The target is a cupin domain-containing protein from the Terrabacteria group.

Target sequence: MGHQVGQQQRLIETPTVRVTRWTLPSGHGTGRHRHEHDYVVVPMTGGTLNVIDASGESTTMQQVAGEPYAGSAGVEHDVVGADSSNVVFIEVELLMR

Starting nanobody, numbered sequentially along the chain: QVQLQESGGGLVQPGGSLRLSCAASGRIFSTYAMSWFRQAPGKEREFVAVASSSRGPRFYADSVQGRFTVSRDDAKNTVYLQMNSLKPEDTAVYYCAITENVFPHFRPKYWGQGTQVTVSA

Predicted starting complex, target first:
């Protein structure tokens, strides 16, 4: 059994882009998943997340509100809230044919 | 080609602090990731921290989280590593690197020469 899963809300879906809001209370995560598409993350709150990769190695990410970053297709990880407040970010997936 | 020069290493007692600097001599864009790695004797080089862009997220190995802070000054083409609460396990040669800025694969493209940090009583 893993940790509790945070809230996800699909905001936009077109043939070329998919946009999801994630809300991660402390100890709540995205669940282990593999990204099928390149993506951009736009932090809304900022805050601290633990990132656990496919091999089980963990790193700490400190997001900065309003400062986006890119991610690549093929990444497999679980992202878990590690902040005293909920961490909220927008994930924009680039759906290439 | 980019060249990187680290400085600020030295000998420090456990619990002490050091600040490493790394100056780049080539053109560096604010969107590049600037990172720190280290290599202890007999071990493979390991990730320490990355500043994914000028203002983007910062990533830390769990072994240094809360004790080390990476920062950058793009006007000076310089990345810093503030190292607090140093432990003997932090003893290593510290390398600055320019890496691909695509999370989570911060693969080094250019390496510095390294600076020795030794933590001992």
């Amino acid at each position: 059994m893993g940790h509790q899963v945070g809230q996800q809300q699909r905001l936009i879906e077109t043939p070329t882009v998919r946009v999801t809001r994630w809300t991660l209370p402390s100890g709540h995560g995205t669940g282990r998943h593999r990204h099928e598409h390149d993506y951009v993350v736009v932090p809304m709150t900022g805050g601290t997340l633990n990132v656990i990769d496919a091999s089980g190695e963990s790193t700490t990410m400190q997001q900065v509100a309003g400062e986006p970053y890119a991610g690549s297709a093929g990444v497999e990880h679980d992202v878990v809230g590690a902040d005293s407040s909920n961490v909220v970010f927008i994930e924009v997936e680039l759906l290439m044919r | 080609q980019v060249q990187l020069q680290e400085s600020g290493g030295g000998l420090v007692q456990p619990g002490g602090s050091l600040r490493l600097s790394c100056a780049a001599s080539g053109r560096i864009f604010s969107t590049y990731a600037m990172s720190w790695f280290r290599q202890a004797p007999g071990k493979e080089r390991e990730f320490v921290a990355v500043a994914s862009s000028s203002r983007g997220p910062r990533f830390y190995a769990d072994s240094v989280q809360g004790r080390f802070t990476v920062s950058r000054d793009d006007a000076k083409n310089t990345v810093y590593l503030q190292m607090n609460s140093l432990k003997p396990e932090d003893t290593a040669v510290y390398y600055c690197a320019i890496t691909e800025n695509v999370f989570p694969h911060f693969r080094p493209k250019y390496w510095g020469q390294g600076t020795q940090v030794t933590v001992s009583a």

All structures and outcomes here are computed with a structural model, so they are plausible predictions that no measurement has confirmed.

## Variant 1: R55N/P57S/F59L/H105R

In the binder's CDR2, R55 forms a salt bridge with target E67, P57 rests on target Y69, and F59 on target M61. H105 in CDR3 only grazes target S72 and V75.

The variant is expected to be a much weaker binder than the starting design, which remains the baseline. It cannot be placed reliably on the target. Losing a charge pair and two rings from CDR2 may explain this, though no substitution is isolated.

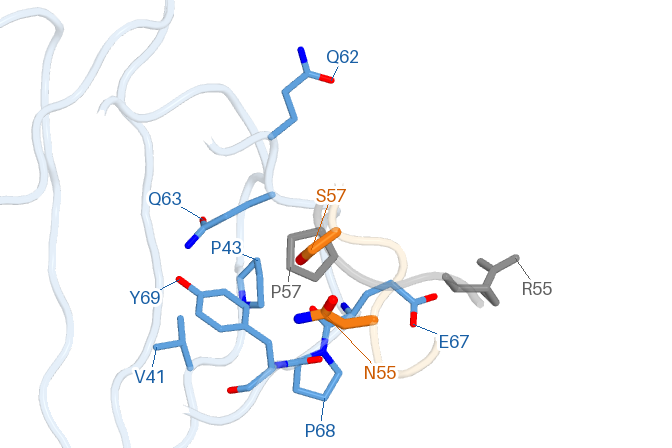
P57S and R55N overlaid on the baseline pose near target E67 and Y69, with old side chains gray, new ones orange and target residues blue. Only one of the repeated predictions is pictured each time, with dashes for its possible hydrogen bonds; some don't hold up in repeat predictions, and the text doesn't count them.

## Variant 2: G56V/F59N

In CDR2, G56 brushes target V64 and E67, while F59 covers target M61.

A much weaker binder is expected, and no dependable pose emerges. Polar asparagine is probably a poor partner for methionine, and valine may strain a turn that suits glycine.

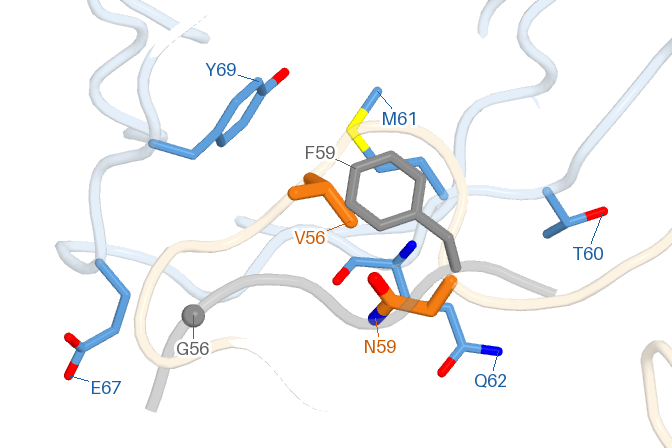
G56V and F59N overlaid on the baseline pose near target M61 and E67.

## Variant 3: A33G/F103Y

A33 in CDR1 has no lasting target contact. F103 in CDR3 sits among target V51, Y69 and H77, with backbone hydrogen bonds to target A70 and S72.

This variant is expected to be a stronger binder and becomes the baseline. Y103 keeps those bonds, trades target V51 for V75, and adds hydrogen bonds to target H77 and S72. Binder D62 loses its bond to target T60. Tyrosine plausibly helps by offering the histidine a hydroxyl while preserving aromatic packing, but A33G may contribute.

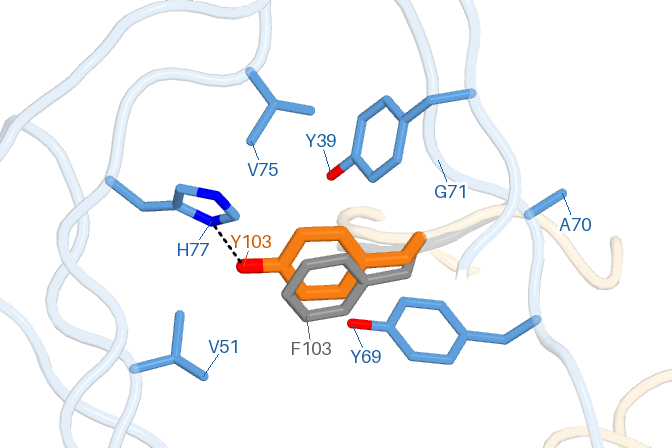
F103Y among target V51, Y69, V75 and H77.

## Variant 4: P57Y/R58Y/F59N/Y103I

Binder P57 touches target M61 and Y69, R58 pairs backbones with target Q62, and F59 meets target M61. Y103 lies against target Y69, V75 and H77.

The result is expected to be a far weaker binder, with no reliable placement. Disturbing both contact loops together probably removes too much complementary packing.

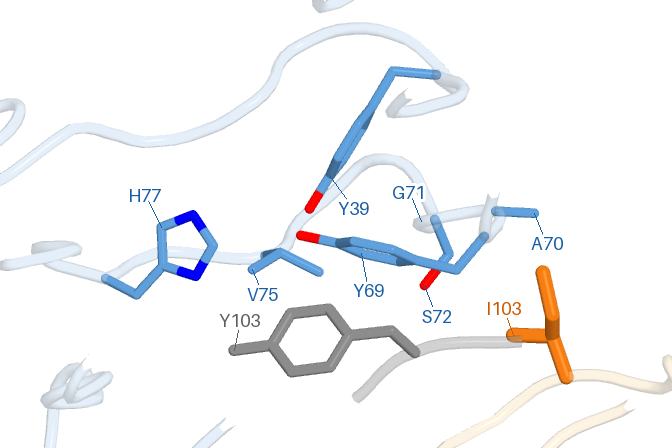
Y103I overlaid on the baseline pose near target Y69, V75 and H77.

## Variant 5: T31G/E100P

Neither T31 in CDR1 nor E100 in CDR3 consistently touches the target.

The variant is expected to be a much weaker binder. The new residues also stay clear. Binder Y103 loses a hydrogen bond to target S72, while binder D62 gains contact with target T59 and T60. These shifts hardly explain so large a drop; altered loop flexibility might.

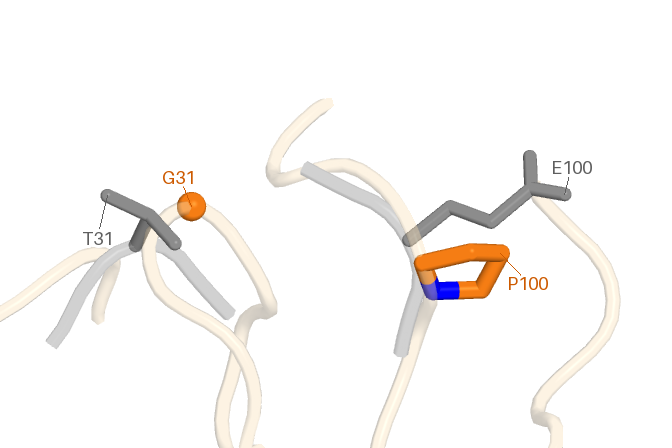
T31G and E100P, with the old binder overlaid on the new pose and no target residue near enough to draw.

## Variant 6: N101W/Y103I

In CDR3, N101 skims target A70, and Y103 contacts target Y69 and V75 and hydrogen-bonds to target H77.

A far weaker binder is expected, and its pose is uncertain. Isoleucine lacks tyrosine's ring and hydroxyl, and tryptophan may crowd the loop.

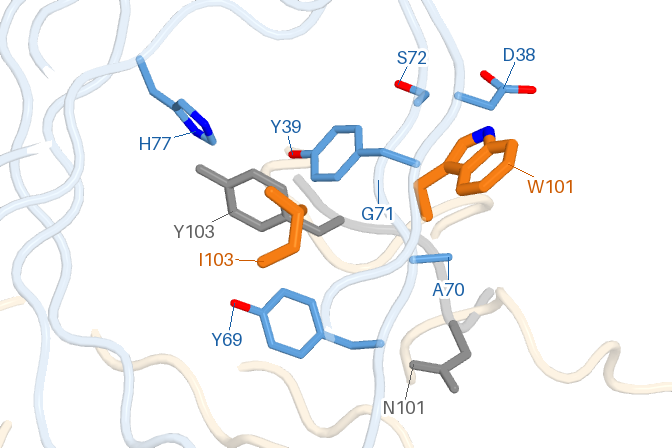
Y103I and N101W near target Y39, Y69, A70 and H77.

## Variant 7: T31G/Y103F

Binder T31 lies off the interface, while Y103 hydrogen-bonds to target H77.

This pair is expected to make a much weaker binder. F103 keeps the backbone pairing and touches target V51, M61, Y69 and H77, but loses the hydrogen bond to H77. That fits a useful hydroxyl, although T31G, shared with variant 5, could equally be responsible.

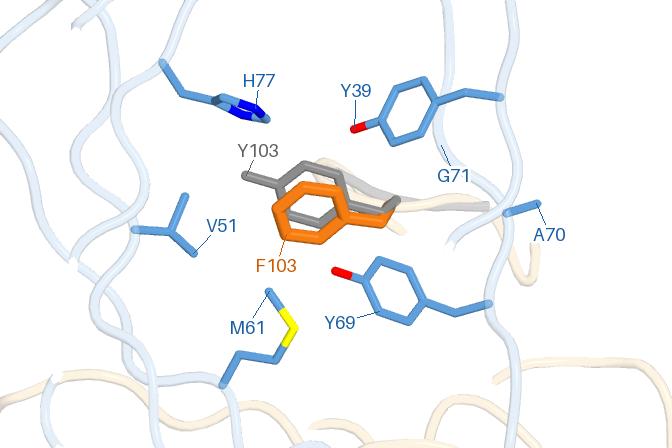
Y103F among target V51, M61, Y69 and H77.

## Variant 8: I28S/S52P

I28 in CDR1 and S52 in CDR2 make no persistent target contact.

The variant is expected to be a stronger binder, and both substitutions carry forward. Neither new residue reaches the target, but framework D62 now touches target T59 and hydrogen-bonds to the side chain and backbone of target T60. Proline may steady CDR2 in a suitable shape, though its effect cannot be separated from that of I28S.

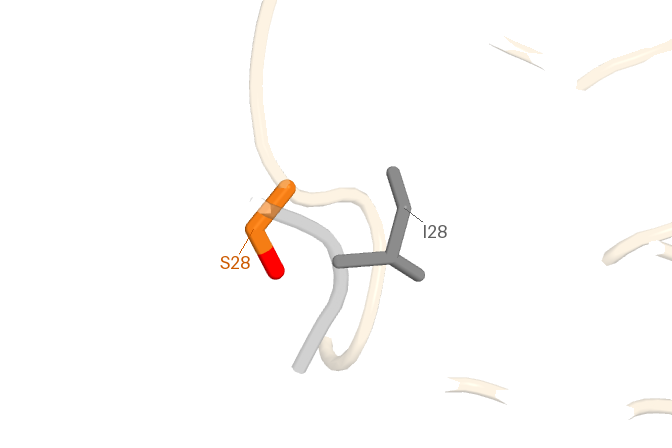
I28S, with no target residue near enough to draw.

## Variant 9: E100P/P104L

In CDR3, E100 has no steady partner on the target, and P104 leans on target V75.

A much weaker binder is expected, without a trustworthy pose. Proline restricts the backbone, so adding one and removing another may reshape the loop that presents Y103.

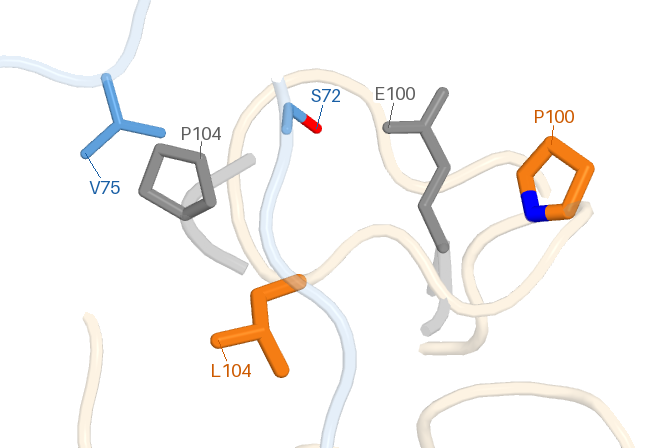
P104L and E100P overlaid on the baseline pose near target S72 and V75.

## Variant 10: R55H/F59L

Binder R55 pairs its charge with target E67, and F59 rests against target M61.

This variant is expected to be a weaker binder. H55 and L59 keep those partners, but the salt bridge disappears, and binder Y103 exchanges target Y69 for M61. A mostly neutral histidine probably suits glutamate less well, and leucine may cover methionine less fully.

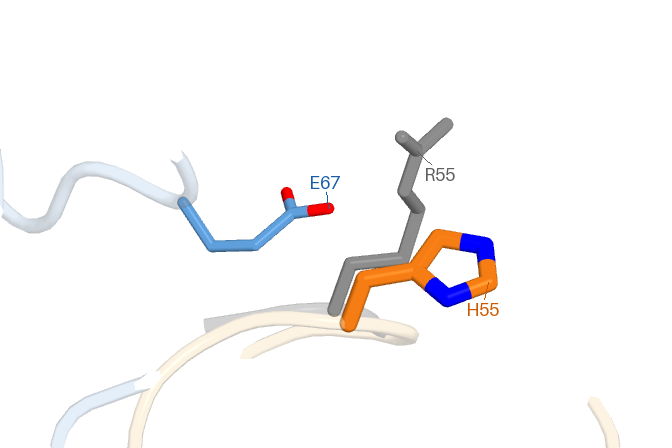
R55H beside target E67.

## Variant 11: R55G/G56E/R58W/F59L

In CDR2, R55 forms the salt bridge to target E67, and G56 grazes target V64, E67 and P68. R58 bonds to the backbone of target Q62, and F59 contacts target M61.

The variant is expected to be a far weaker binder and finds no reliable pose. Removing a positive charge and adding a negative one near target E67 may turn attraction into repulsion.

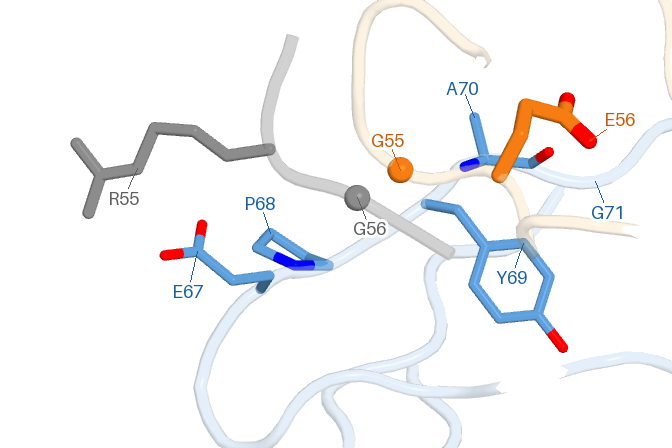
R55G and G56E overlaid on the baseline pose near target E67, P68 and Y69.

## Variant 12: P57V/V102I

Binder P57 sits against target M61 and Y69, and V102 against target G71 and S72.

A much weaker binder is expected. Both new residues retain those contacts, and V57 adds target Q63, so the contacts do not explain the result. Proline's hold on the CDR2 backbone may matter, or isoleucine may fit less comfortably.

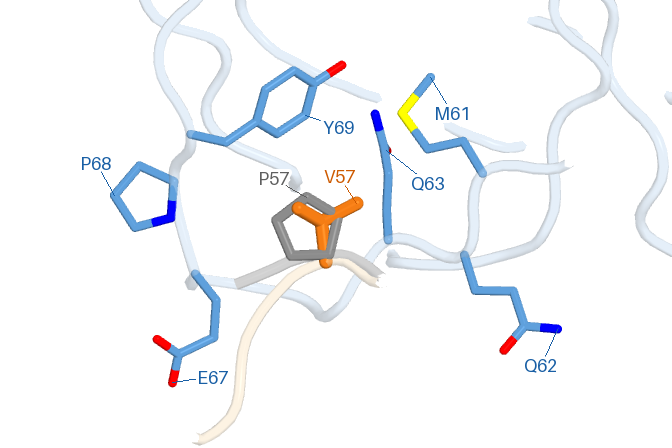
P57V near target M61, Q63 and Y69.

## Variant 13: R55L/Y103P

Binder R55 pairs with target E67. Y103 nestles among target V51, Y69, G71, V75 and H77, its backbone bonded to target A70 and S72.

This is expected to be a far weaker binder, and its placement is unresolved. Leucine cannot form a salt bridge, and proline has neither an aromatic ring nor a backbone NH, so both may do harm.

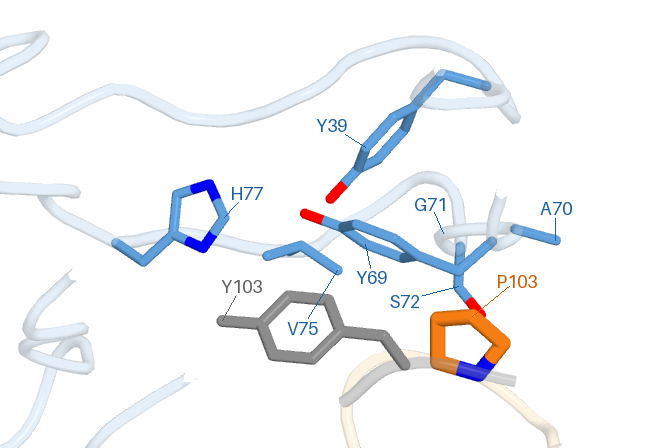
Y103P overlaid on the baseline pose near target Y69, A70, S72 and H77.

## Variant 14: E100P/P104L/H105N/K109L

Of these CDR3 residues, only P104 has a steady target partner, V75.

The variant is expected to be a stronger binder and becomes the baseline. L104 takes over target V51 from binder Y103, while binder V102 releases target G71 and S72. P100, N105 and L109 make no lasting contact.

E100P/P104L alone fares badly against the same baseline in variant 9, so H105N, K109L or both make the difference. They may let CDR3 adopt a shape that brings leucine onto the hydrophobic valine.

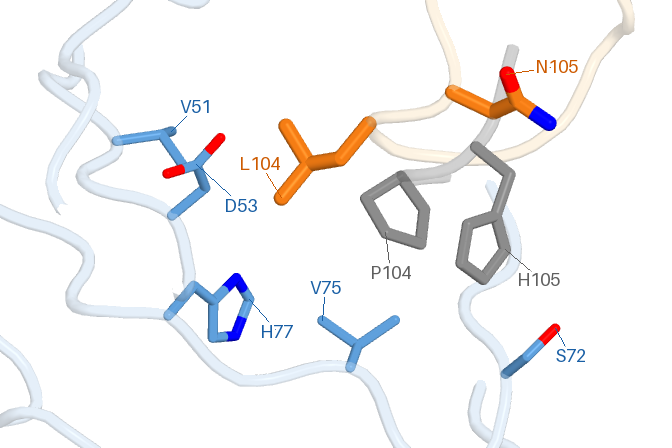
P104L and H105N near target V51, D53, V75 and H77.

## Variant 15: G33A/R55G/Y103F/L104P

Binder G33 is off the interface, R55 touches target E67, and L104 touches target V51. Y103 contacts target Y69 and V75 and hydrogen-bonds to target H77.

A much weaker binder is expected. A33 stays clear, G55 only brushes target V64 and E67, and P104 returns to target V75. F103 pairs backbones with target A70 and S72 but lacks the H77 hydrogen bond. Binder V102 regains target S72, while D62 loses target T59 and the T60 backbone bond. The losses probably outweigh the gains, with no single cause identifiable.

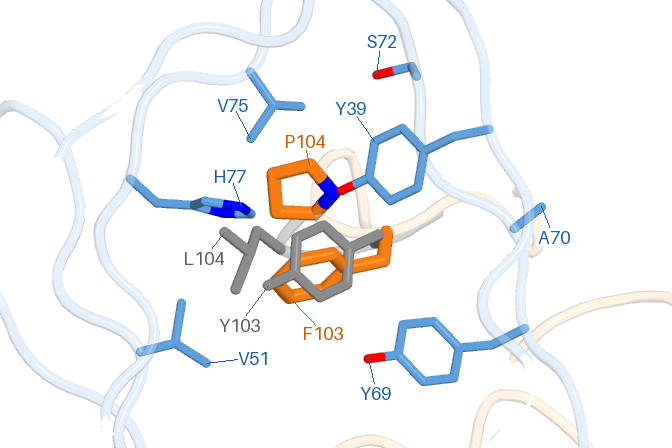
Y103F and L104P near target V51, Y69, V75 and H77.

## Variant 16: P57F/Y103M

Binder P57 contacts target M61 and Y69, and Y103 contacts target Y69, V75 and H77.

The variant is expected to be a far weaker binder, with no dependable pose. Phenylalanine may be too bulky for the proline's place, and methionine cannot reproduce tyrosine's ring or hydroxyl.

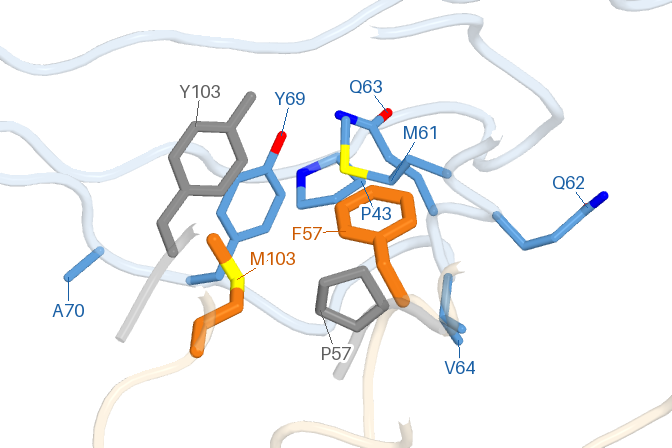
Y103M and P57F overlaid on the baseline pose near target M61, Q63 and Y69.

## Final design

Variant 14 is the best overall, carrying I28S/A33G/S52P/E100P/F103Y/P104L/H105N/K109L. It is expected to be a much stronger binder than the starting design, and its interface is predicted with confidence.

Final sequence: QVQLQESGGGLVQPGGSLRLSCAASGRSFSTYGMSWFRQAPGKEREFVAVAPSSRGPRFYADSVQGRFTVSRDDAKNTVYLQMNSLKPEDTAVYYCAITPNVYLNFRPLYWGQGTQVTVSA

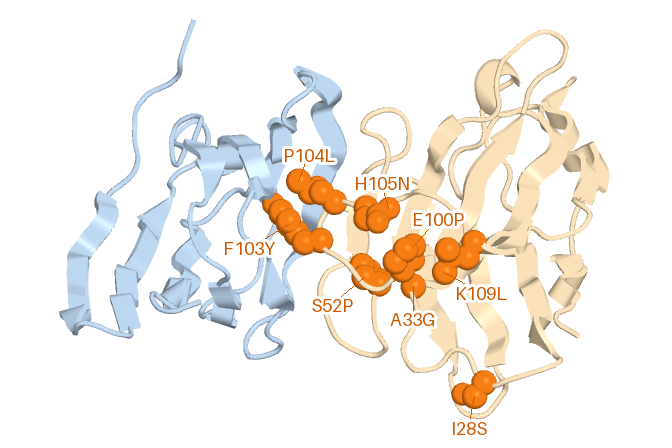
The final complex, with the target pale blue, the binder pale orange and side chains that differ from the start as orange spheres.

## What the predictions favor

In CDR3, the predictions favor tyrosine at 103, with its ring against target Y69 and V75 and a hydrogen bond to target H77. Hydrophobic leucine at 104 suits target V51, but is favored only alongside the other CDR3 substitutions.

In CDR2, they favor positively charged R55 beside target E67, rigid P57 against target M61 and Y69, and aromatic F59 on target M61. Binder R58 and Y60 pair backbones with target strand residues Q62 and T60. Polar framework side chains reinforce this pairing, with D62 bonding to target S58 and T60, and Q65 to target Q62.

The predictions disfavor replacing binder R55, P57, F59 or Y103, enlarging G56, or introducing T31G, although each of these changes appears only in combination. Positions without target contacts can shift predicted binding either way, probably through loop shape, so they are best judged together with the contact residues they support.